# A nanobody against a STAS domain-containing protein

The target was a STAS domain-containing protein from Acidobacteriota.

Target sequence: MILQFTKRQIEPGMTSLEIRGSIHCGPECARLERQVEELIGISETRVILDMAGVTHMDSAAIGSLVRCLVKLKKAGGGLRMACAQPMVDYCLKITKLDKMLPNYGSVGEAAMGFSAAGTAQA

Starting nanobody, numbered sequentially along the chain: QVQLQESGGGLVQAGGSLRLSCAASGITFSHFILAWYRQTPGKQRERIAIIFDGDLTLYVDSVKGRFTISRDDAKNTMYLQMNSLIPEDTAVYYCNLLSLSGYPEKNFWGRGTQVTVSS

Predicted complex (target, then binder):
């Protein structure tokens, strides 16, 4: 299945990226990373991945998620996930990346308290 | 049959350097996530460095700037360059190969190599 992406701005600086399909080999991973780079380019640096439509991820896909997280944090933002299916959640746990990429029950929950990285201002 | 062969461990004085190697046979590294772990007596095994496909690496804070993980997929070998060693780096070091490309996942461990840093 070809990966499909839908972007929806939640608020200025925060966008959800809905993903549908299976994230396998390098070309599909490159498309995901490109979506995130485009968001960084327009200062949308708080990104929520809506994972409800993602059924499986391989080792390359996990690497791409981490690369996106690193790029977003470097840009002053961050990356959160929502609605990851049990198999995807398992993959994050066995790679011990689940603390770096927490999985929220909904996009709305993932958006709550999602502030720019490094901001401690009230 | 997959076999992991670790080498490069040993005794070294504080401030010194070691280079660990992990060579794999029976499998190719492509599409594997590679990592080095270490374990001291009485503590849980800790992942200290991880390398993904390509050049993305992550380190725990205690080794950042001193340790470098690398991979040579053509040789099915990964490395850990350890510089500026301190006694707290004394541990058994394990290589780890993980693939999520099929069911069940493939997760392989080396036997470990002892690194001892004397003050």
């Amino acid at each position: 299945m070809i990966l499909q992406f839908t972007k929806r701005q939640i608020e200025p600086g925060m966008t959800s990226l809905e993903i549908r399909g299976s994230i396998h080999c390098g070309p599909e991973c490159a498309r995901l990373e490109r979506q995130v780079e485009e968001l960084i380019g327009i200062s949308e640096t708080r990104v929520i991945l809506d994972m409800a439509g993602v059924t499986h991820m391989d080792s390359a896909a996990i690497g791409s998620l981490v690369r996106c997280l690193v790029k977003l944090k470097k840009a002053g933002g961050g990356l959160r996930m929502a609605c990851a299916q049990p198999m995807v959640d398992y993959c994050l746990k066995i790679t011990k990346l689940d603390k770096m990429l927490p999985n929220y029950g909904s996009v709305g929950e993932a958006a709550m308290g999602f502030s720019a990285a490094g901001t401690a201002q009230a | 049959q997959v076999q992991l062969q670790e080498s490069g461990g040993g005794l070294v004085q504080a401030g010194g350097s070691l280079r660990l190697s992990c060579a794999a046979s029976g499998i190719t590294f492509s599409h594997f996530i590679l990592a080095w772990y270490r374990q001291t007596p009485g503590k849980q095994r800790e992942r200290i460095a991880i390398i993904f496909d390509g050049d993305l690496t992550l380190y725990v804070d205690s080794v950042k700037g001193r340790f470098t993980i690398s991979r040579d997929d053509a040789k099915n070998t990964m490395y850990l360059q350890m510089n500026s060693l301190i006694p707290e780096d004394t541990a058994v070091y394990y290589c780890n190969l993980l693939s999520l490309s099929g069911y069940p996942e493939k997760n392989f461990w080396g036997r470990g190599t002892q690194v001892t840093v004397s003050s």

All structures and binding outcomes here were computed, and none was checked by experiment.

## Contacts from the CDR loops

The first variant combined I33K, F52N and L98F, and its predicted binding was far weaker than that of the starting design, which remained the baseline. Binder Ile33 in CDR1 had rested against target Ser59, Phe52 in CDR2 against target Gly63, Val66 and Leu97, and Leu98 in CDR3 against target Thr95. The variant could not be placed reliably on the target. Putting charged or polar groups into hydrophobic contacts was a plausible cause, but no single mutation could be blamed.

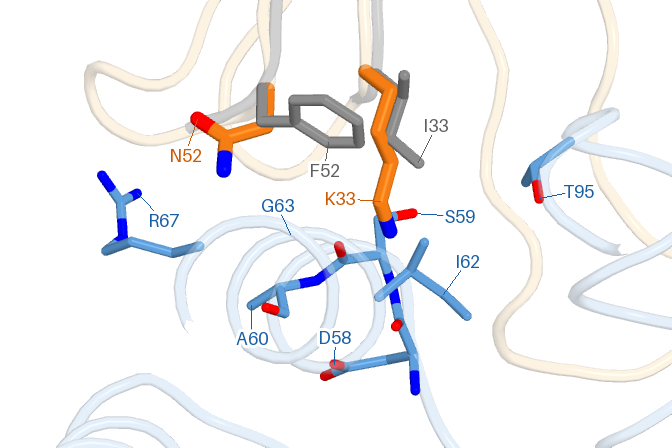
I33K and F52N are laid onto the earlier pose near target Ser59, Ile62 and Gly63, with old side chains gray, new ones orange and target residues blue. These views use one predicted model apiece and draw its polar contacts as dashes; the text follows the consensus of the predictions, so the two can differ.

With L58M, L100R and Y103N, the design came out far behind in the prediction. Binder Leu58 had touched target Val66 and Met100, while binder Leu100 had sat among target Asp58, Ser59, Cys91 and Ile94. Binder Tyr103 had lacked a consistent partner. No dependable pose emerged, perhaps because a long, charged arginine fitted poorly in the partly nonpolar site around Leu100.

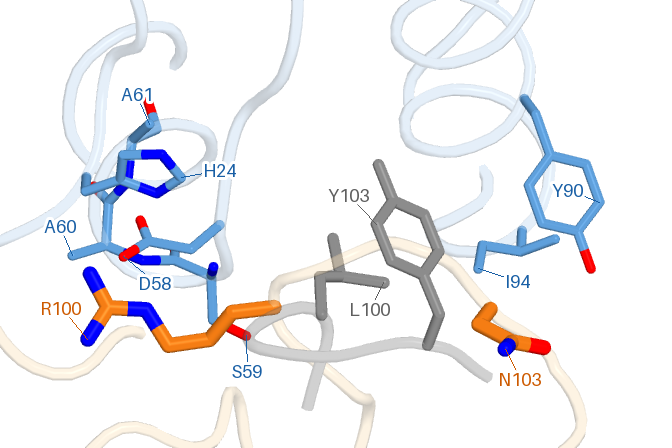
L100R and Y103N are overlaid on the earlier pose near target Asp58, Ser59 and Ile94.

L56D, L100K and E105W together made a much poorer predicted binder. Binder Leu56 had lain against target Val66 and Arg67, and binder Glu105 had touched target Tyr90 and Ile94, hydrogen-bonding to the tyrosine. The mutations replaced both leucines with charged residues and removed that carboxylate. Any of these could have mattered, and the pose was too uncertain to tell.

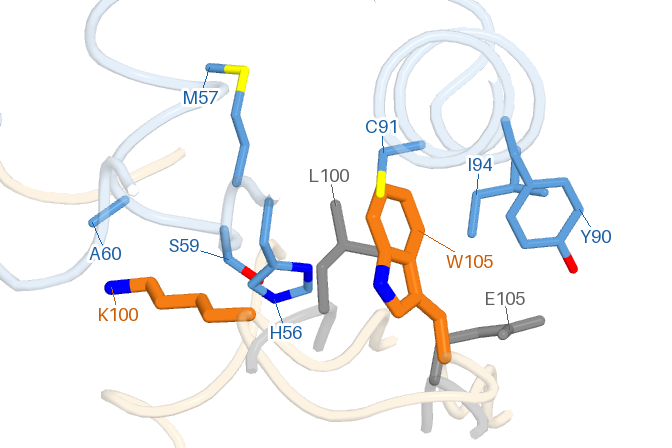
L100K and E105W are overlaid on the earlier pose near target Ser59, Tyr90, Cys91 and Ile94.

## CDR3 and the surface from target Met87 to Thr95

Y103M left predicted binding about the same, so the baseline stayed. The binder's methionine reached target Met87, where the tyrosine had held no lasting contact. Two methionines can make a comfortable nonpolar pair, but this one brought no clear advantage.

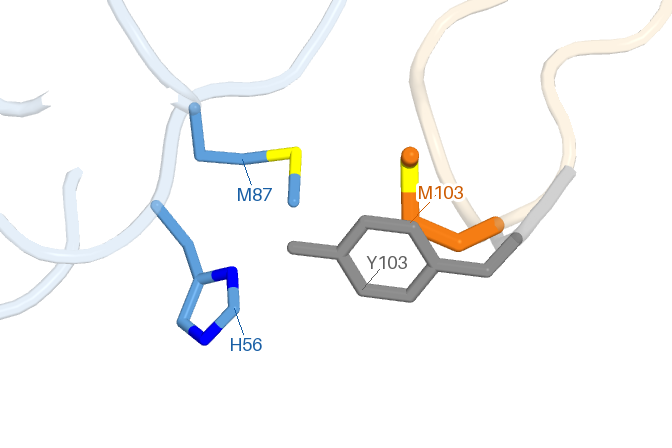
Y103M is shown with target His56 and Met87.

Predicted binding was much weaker with S99D, S101F and Y103S. Binder Ser99 and Ser101 had only grazed target Ser59, and Tyr103 had no regular partner, yet the variant had no trustworthy pose. The old contacts did not explain so large a loss, though an added charge and redistributed bulk might have reshaped CDR3.

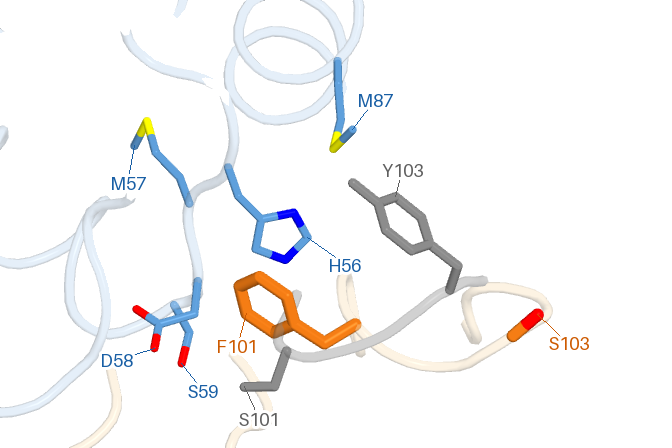
S101F and Y103S are shown near target Asp58, Ser59 and Met87.

The combination of L98F, L100V and Y103N came out ahead in the prediction and became the baseline. Where binder Leu98 had touched only target Thr95, the broader Phe98 ring also covered Cys91 and Ile94. Binder Val100 kept its contacts with target Asp58 and Cys91 and a backbone hydrogen bond to Ser59, but no longer reached Ile94. Asn103 found no stable partner.

Elsewhere, binder Tyr37 gained a hydrogen bond to the backbone of target Ile94 and binder Arg47 settled against target Lys96, while binder Glu105 lost touch with Ile94. The smaller valine may have made room for the ring, although these mutations were not separated. L98F had also been in the first variant, a reminder that a group's result says little about each member.

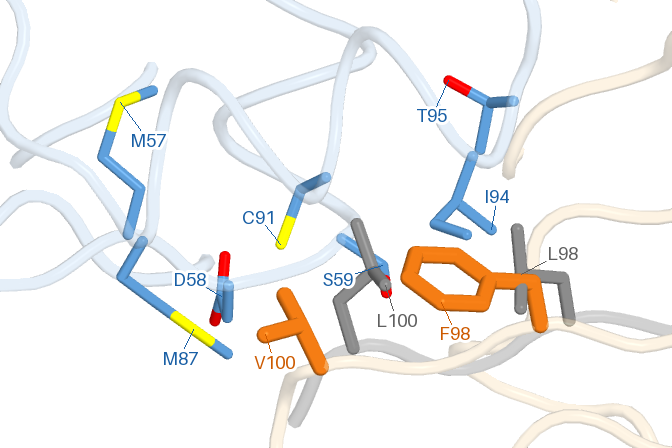
L100V and L98F are shown with target Asp58, Ser59, Cys91, Ile94 and Thr95.

## The base of CDR3 and the CDR2 leucines

N107E made the design a far poorer predicted binder. Binder Asn107 had only brushed target Ile94, and the glutamate kept no regular contact. Binder His31 gained a backbone hydrogen bond to target Ser59, but binder Arg47 lost its bond to the backbone of target Lys96, and binder Leu58 left target Val66. These distant changes suggested a shift in how the whole nanobody sat.

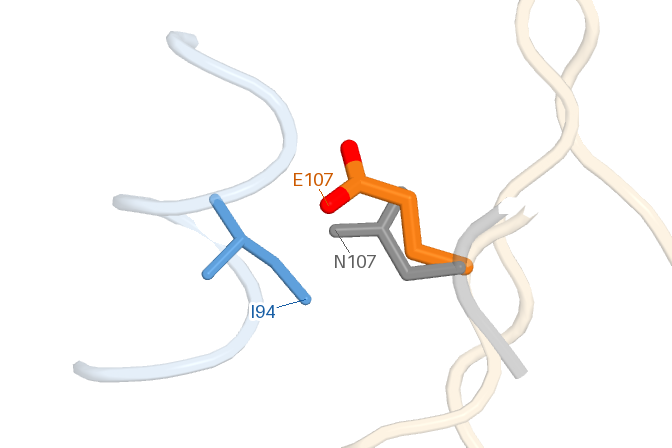
N107E is shown beside target Ile94.

On its own, L56S fell far behind the baseline in the prediction. Binder Leu56 had covered target Val66 and Arg67, and with serine there the model found no convincing pose. Serine is short and polar, so it probably could not replace the leucine's hydrophobic contact with this helix. Even arginine has a nonpolar stem against which a leucine can lie.

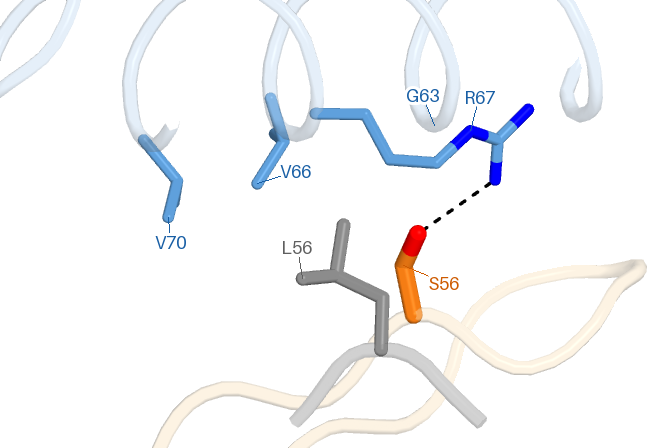
L56S is shown with target Gly63, Val66, Arg67 and Val70.

For L58V, F98I and S101A, predicted binding was far weaker. Binder Leu58 had spanned target Val66 and Met100, binder Phe98 had covered target Cys91, Ile94 and Thr95, and binder Ser101 had just reached target Asp58. The new pose was unreliable. All the replacements were nonpolar, so lost reach or altered shape at positions 58 and 98 seemed a likelier cause than polarity.

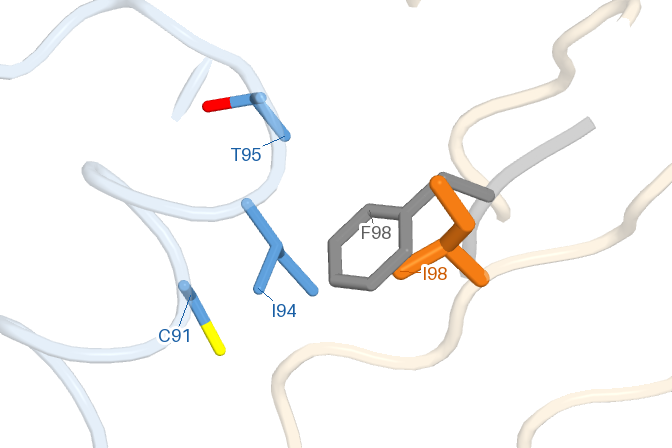
F98I is shown with target Cys91, Ile94 and Thr95.

## Along the CDR3 loop

N103Y, which restored the original tyrosine, gave stronger predicted binding and was carried forward. Unlike the asparagine, binder Tyr103 lay against target Met87, and binder Asp53 also gained a backbone hydrogen bond to target Arg67. An aromatic ring suits a methionine partner. The result implied that the earlier triple mutant had advanced through its changes at positions 98 and 100, despite Y103N.

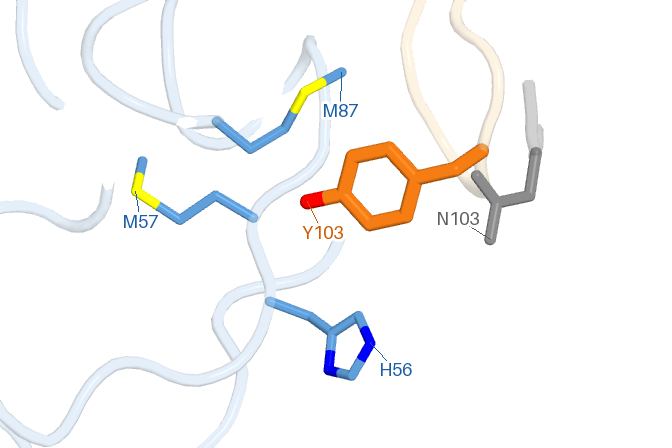
N103Y is shown with target His56, Met57 and Met87.

N107E was tried on this new baseline and came out far behind in the prediction. Again a faint contact with target Ile94 disappeared. Binder Leu56 picked up target Gly63, but binder Val100 lost its backbone-to-backbone hydrogen bond with target Ser59, Tyr103 left target Met87, and Glu105 lost its bond to target Tyr90. The losses differed between the two backgrounds, but both fitted the idea that Asn107 helped position the binder in a way glutamate could not.

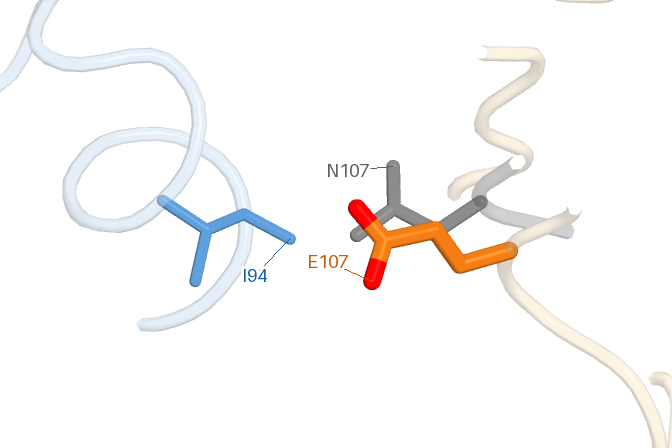
N107E is shown next to target Ile94.

S99K produced a better predicted binder, which became the baseline. Binder Lys99 made only glancing contact with target Ser59, as the serine had, and the backbone hydrogen bond from binder Asp53 to target Arg67 was lost. The contacts did not account for the gain.

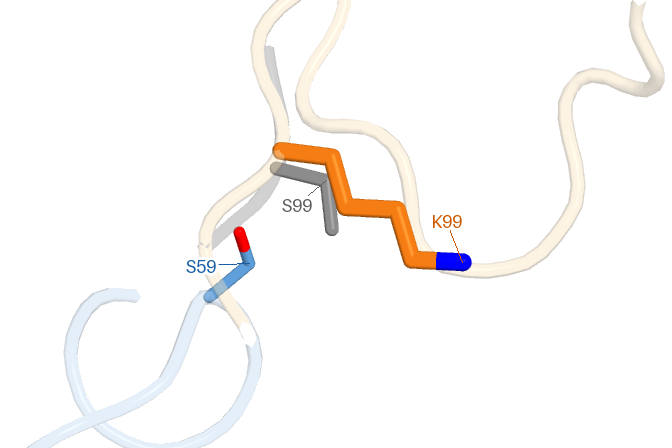
S99K is shown beside target Ser59.

Predicted binding was weaker when F98L, S101D and E105H were combined. Binder Leu98 kept target Ile94 and Thr95 but no longer reached Cys91. Binder Asp101 pressed against target Asp58, bringing like charges together where the serine had only grazed it. Binder His105 touched target Tyr90 and Ile94 without the glutamate's hydrogen bond. Binder Tyr37 also lost its bond to the backbone of target Ile94, and binder Ile50 left target Leu97. Each mutation thus offered a possible explanation.

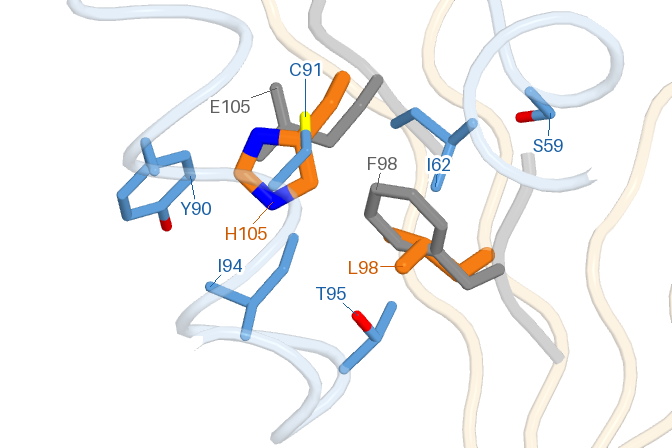
F98L and E105H are shown with target Tyr90, Cys91, Ile94 and Thr95.

E105H alone came out level with the baseline in the prediction and was not kept. The binder's histidine still lay against target Tyr90, though the hydrogen bond was gone. That bond therefore appeared dispensable, at least with a ring maintaining the contact.

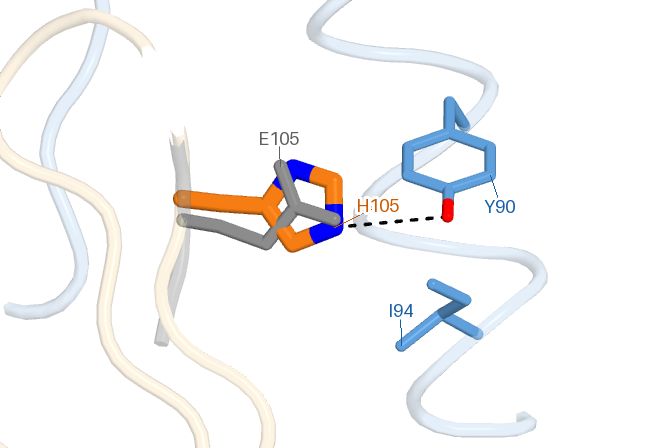
E105H is shown with target Tyr90 and Ile94.

K106L made no real difference to predicted binding, and the baseline held. Neither lysine nor leucine at this binder position engaged the target consistently, so the added hydrophobic surface apparently had nothing to cover.

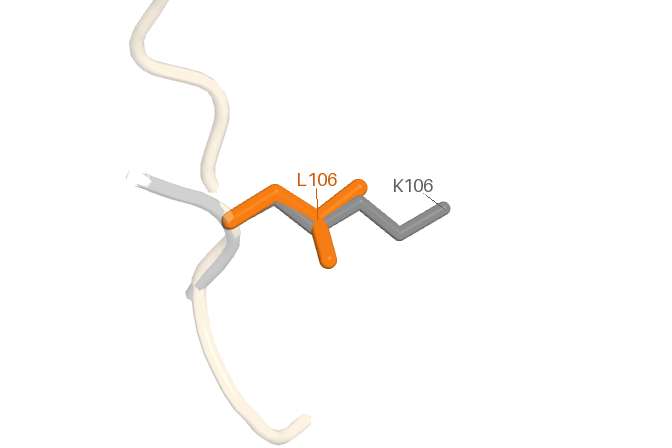
K106L is shown with no target residue near enough to be drawn.

With S101D alone, predicted binding was essentially unchanged, and the serine was retained. The aspartate sat close to target Asp58, which the serine had lightly touched, but the like charges carried no evident cost. Since E105H had also been neutral, F98L became the likeliest cause of their combined setback, though an effect of the combination remained possible.

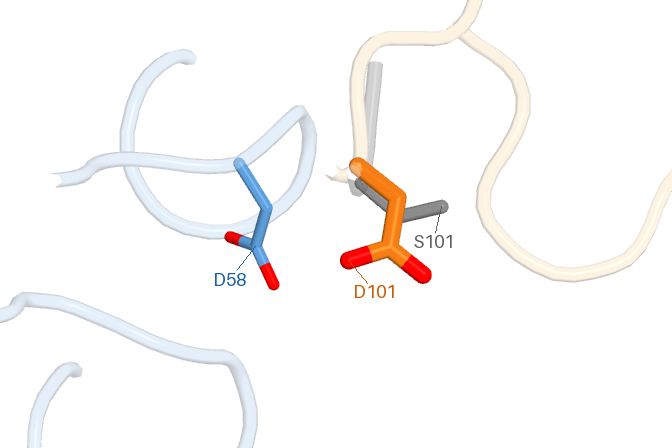
S101D is shown beside target Asp58.

## The whole interface

The best design carried L98F, S99K and L100V. It was a far better predicted binder than the starting nanobody, and its interface was modelled with confidence.

Final sequence: QVQLQESGGGLVQAGGSLRLSCAASGITFSHFILAWYRQTPGKQRERIAIIFDGDLTLYVDSVKGRFTISRDDAKNTMYLQMNSLIPEDTAVYYCNLFKVSGYPEKNFWGRGTQVTVSS

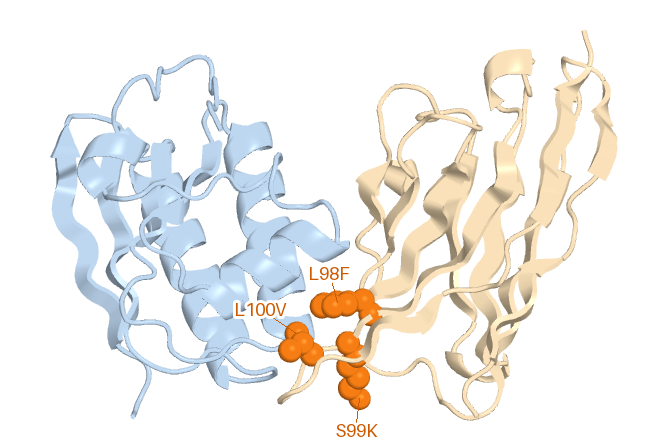
The final complex is shown with the target pale blue, the binder pale orange and the side chains that differ from the start as orange spheres.

The predictions favored hydrophobic cover on two patches of the target. On one, binder Ile50, Phe52, Leu56 and Leu58 together covered target Gly63, Val66, Arg67, Leu97 and Met100, with the clearest evidence for a sizeable nonpolar side chain at position 56. On the other, an aromatic Phe98 spanned target Cys91, Ile94 and Thr95, paired with a compact Val100 whose backbone bonded to target Ser59.

Around these patches, binder Ile33 met target Ser59 and Ile62, while framework residues Tyr37 and Arg47 hydrogen-bonded to the target backbone from Ile94 to Lys96. A large side chain at binder position 103 suited target Met87, with tyrosine preferred over asparagine and methionine matching tyrosine in the starting design. Lysine was favored over serine at binder position 99, for reasons that stayed unclear, while positions 101, 105 and 106 each tolerated a substitution.

The predictions argued most directly against serine at binder position 56 and glutamate in place of Asn107. They also cautioned against charged residues at positions 33 and 100 and against shrinking Phe52, Leu58 or Phe98, although that evidence came only from combined mutations.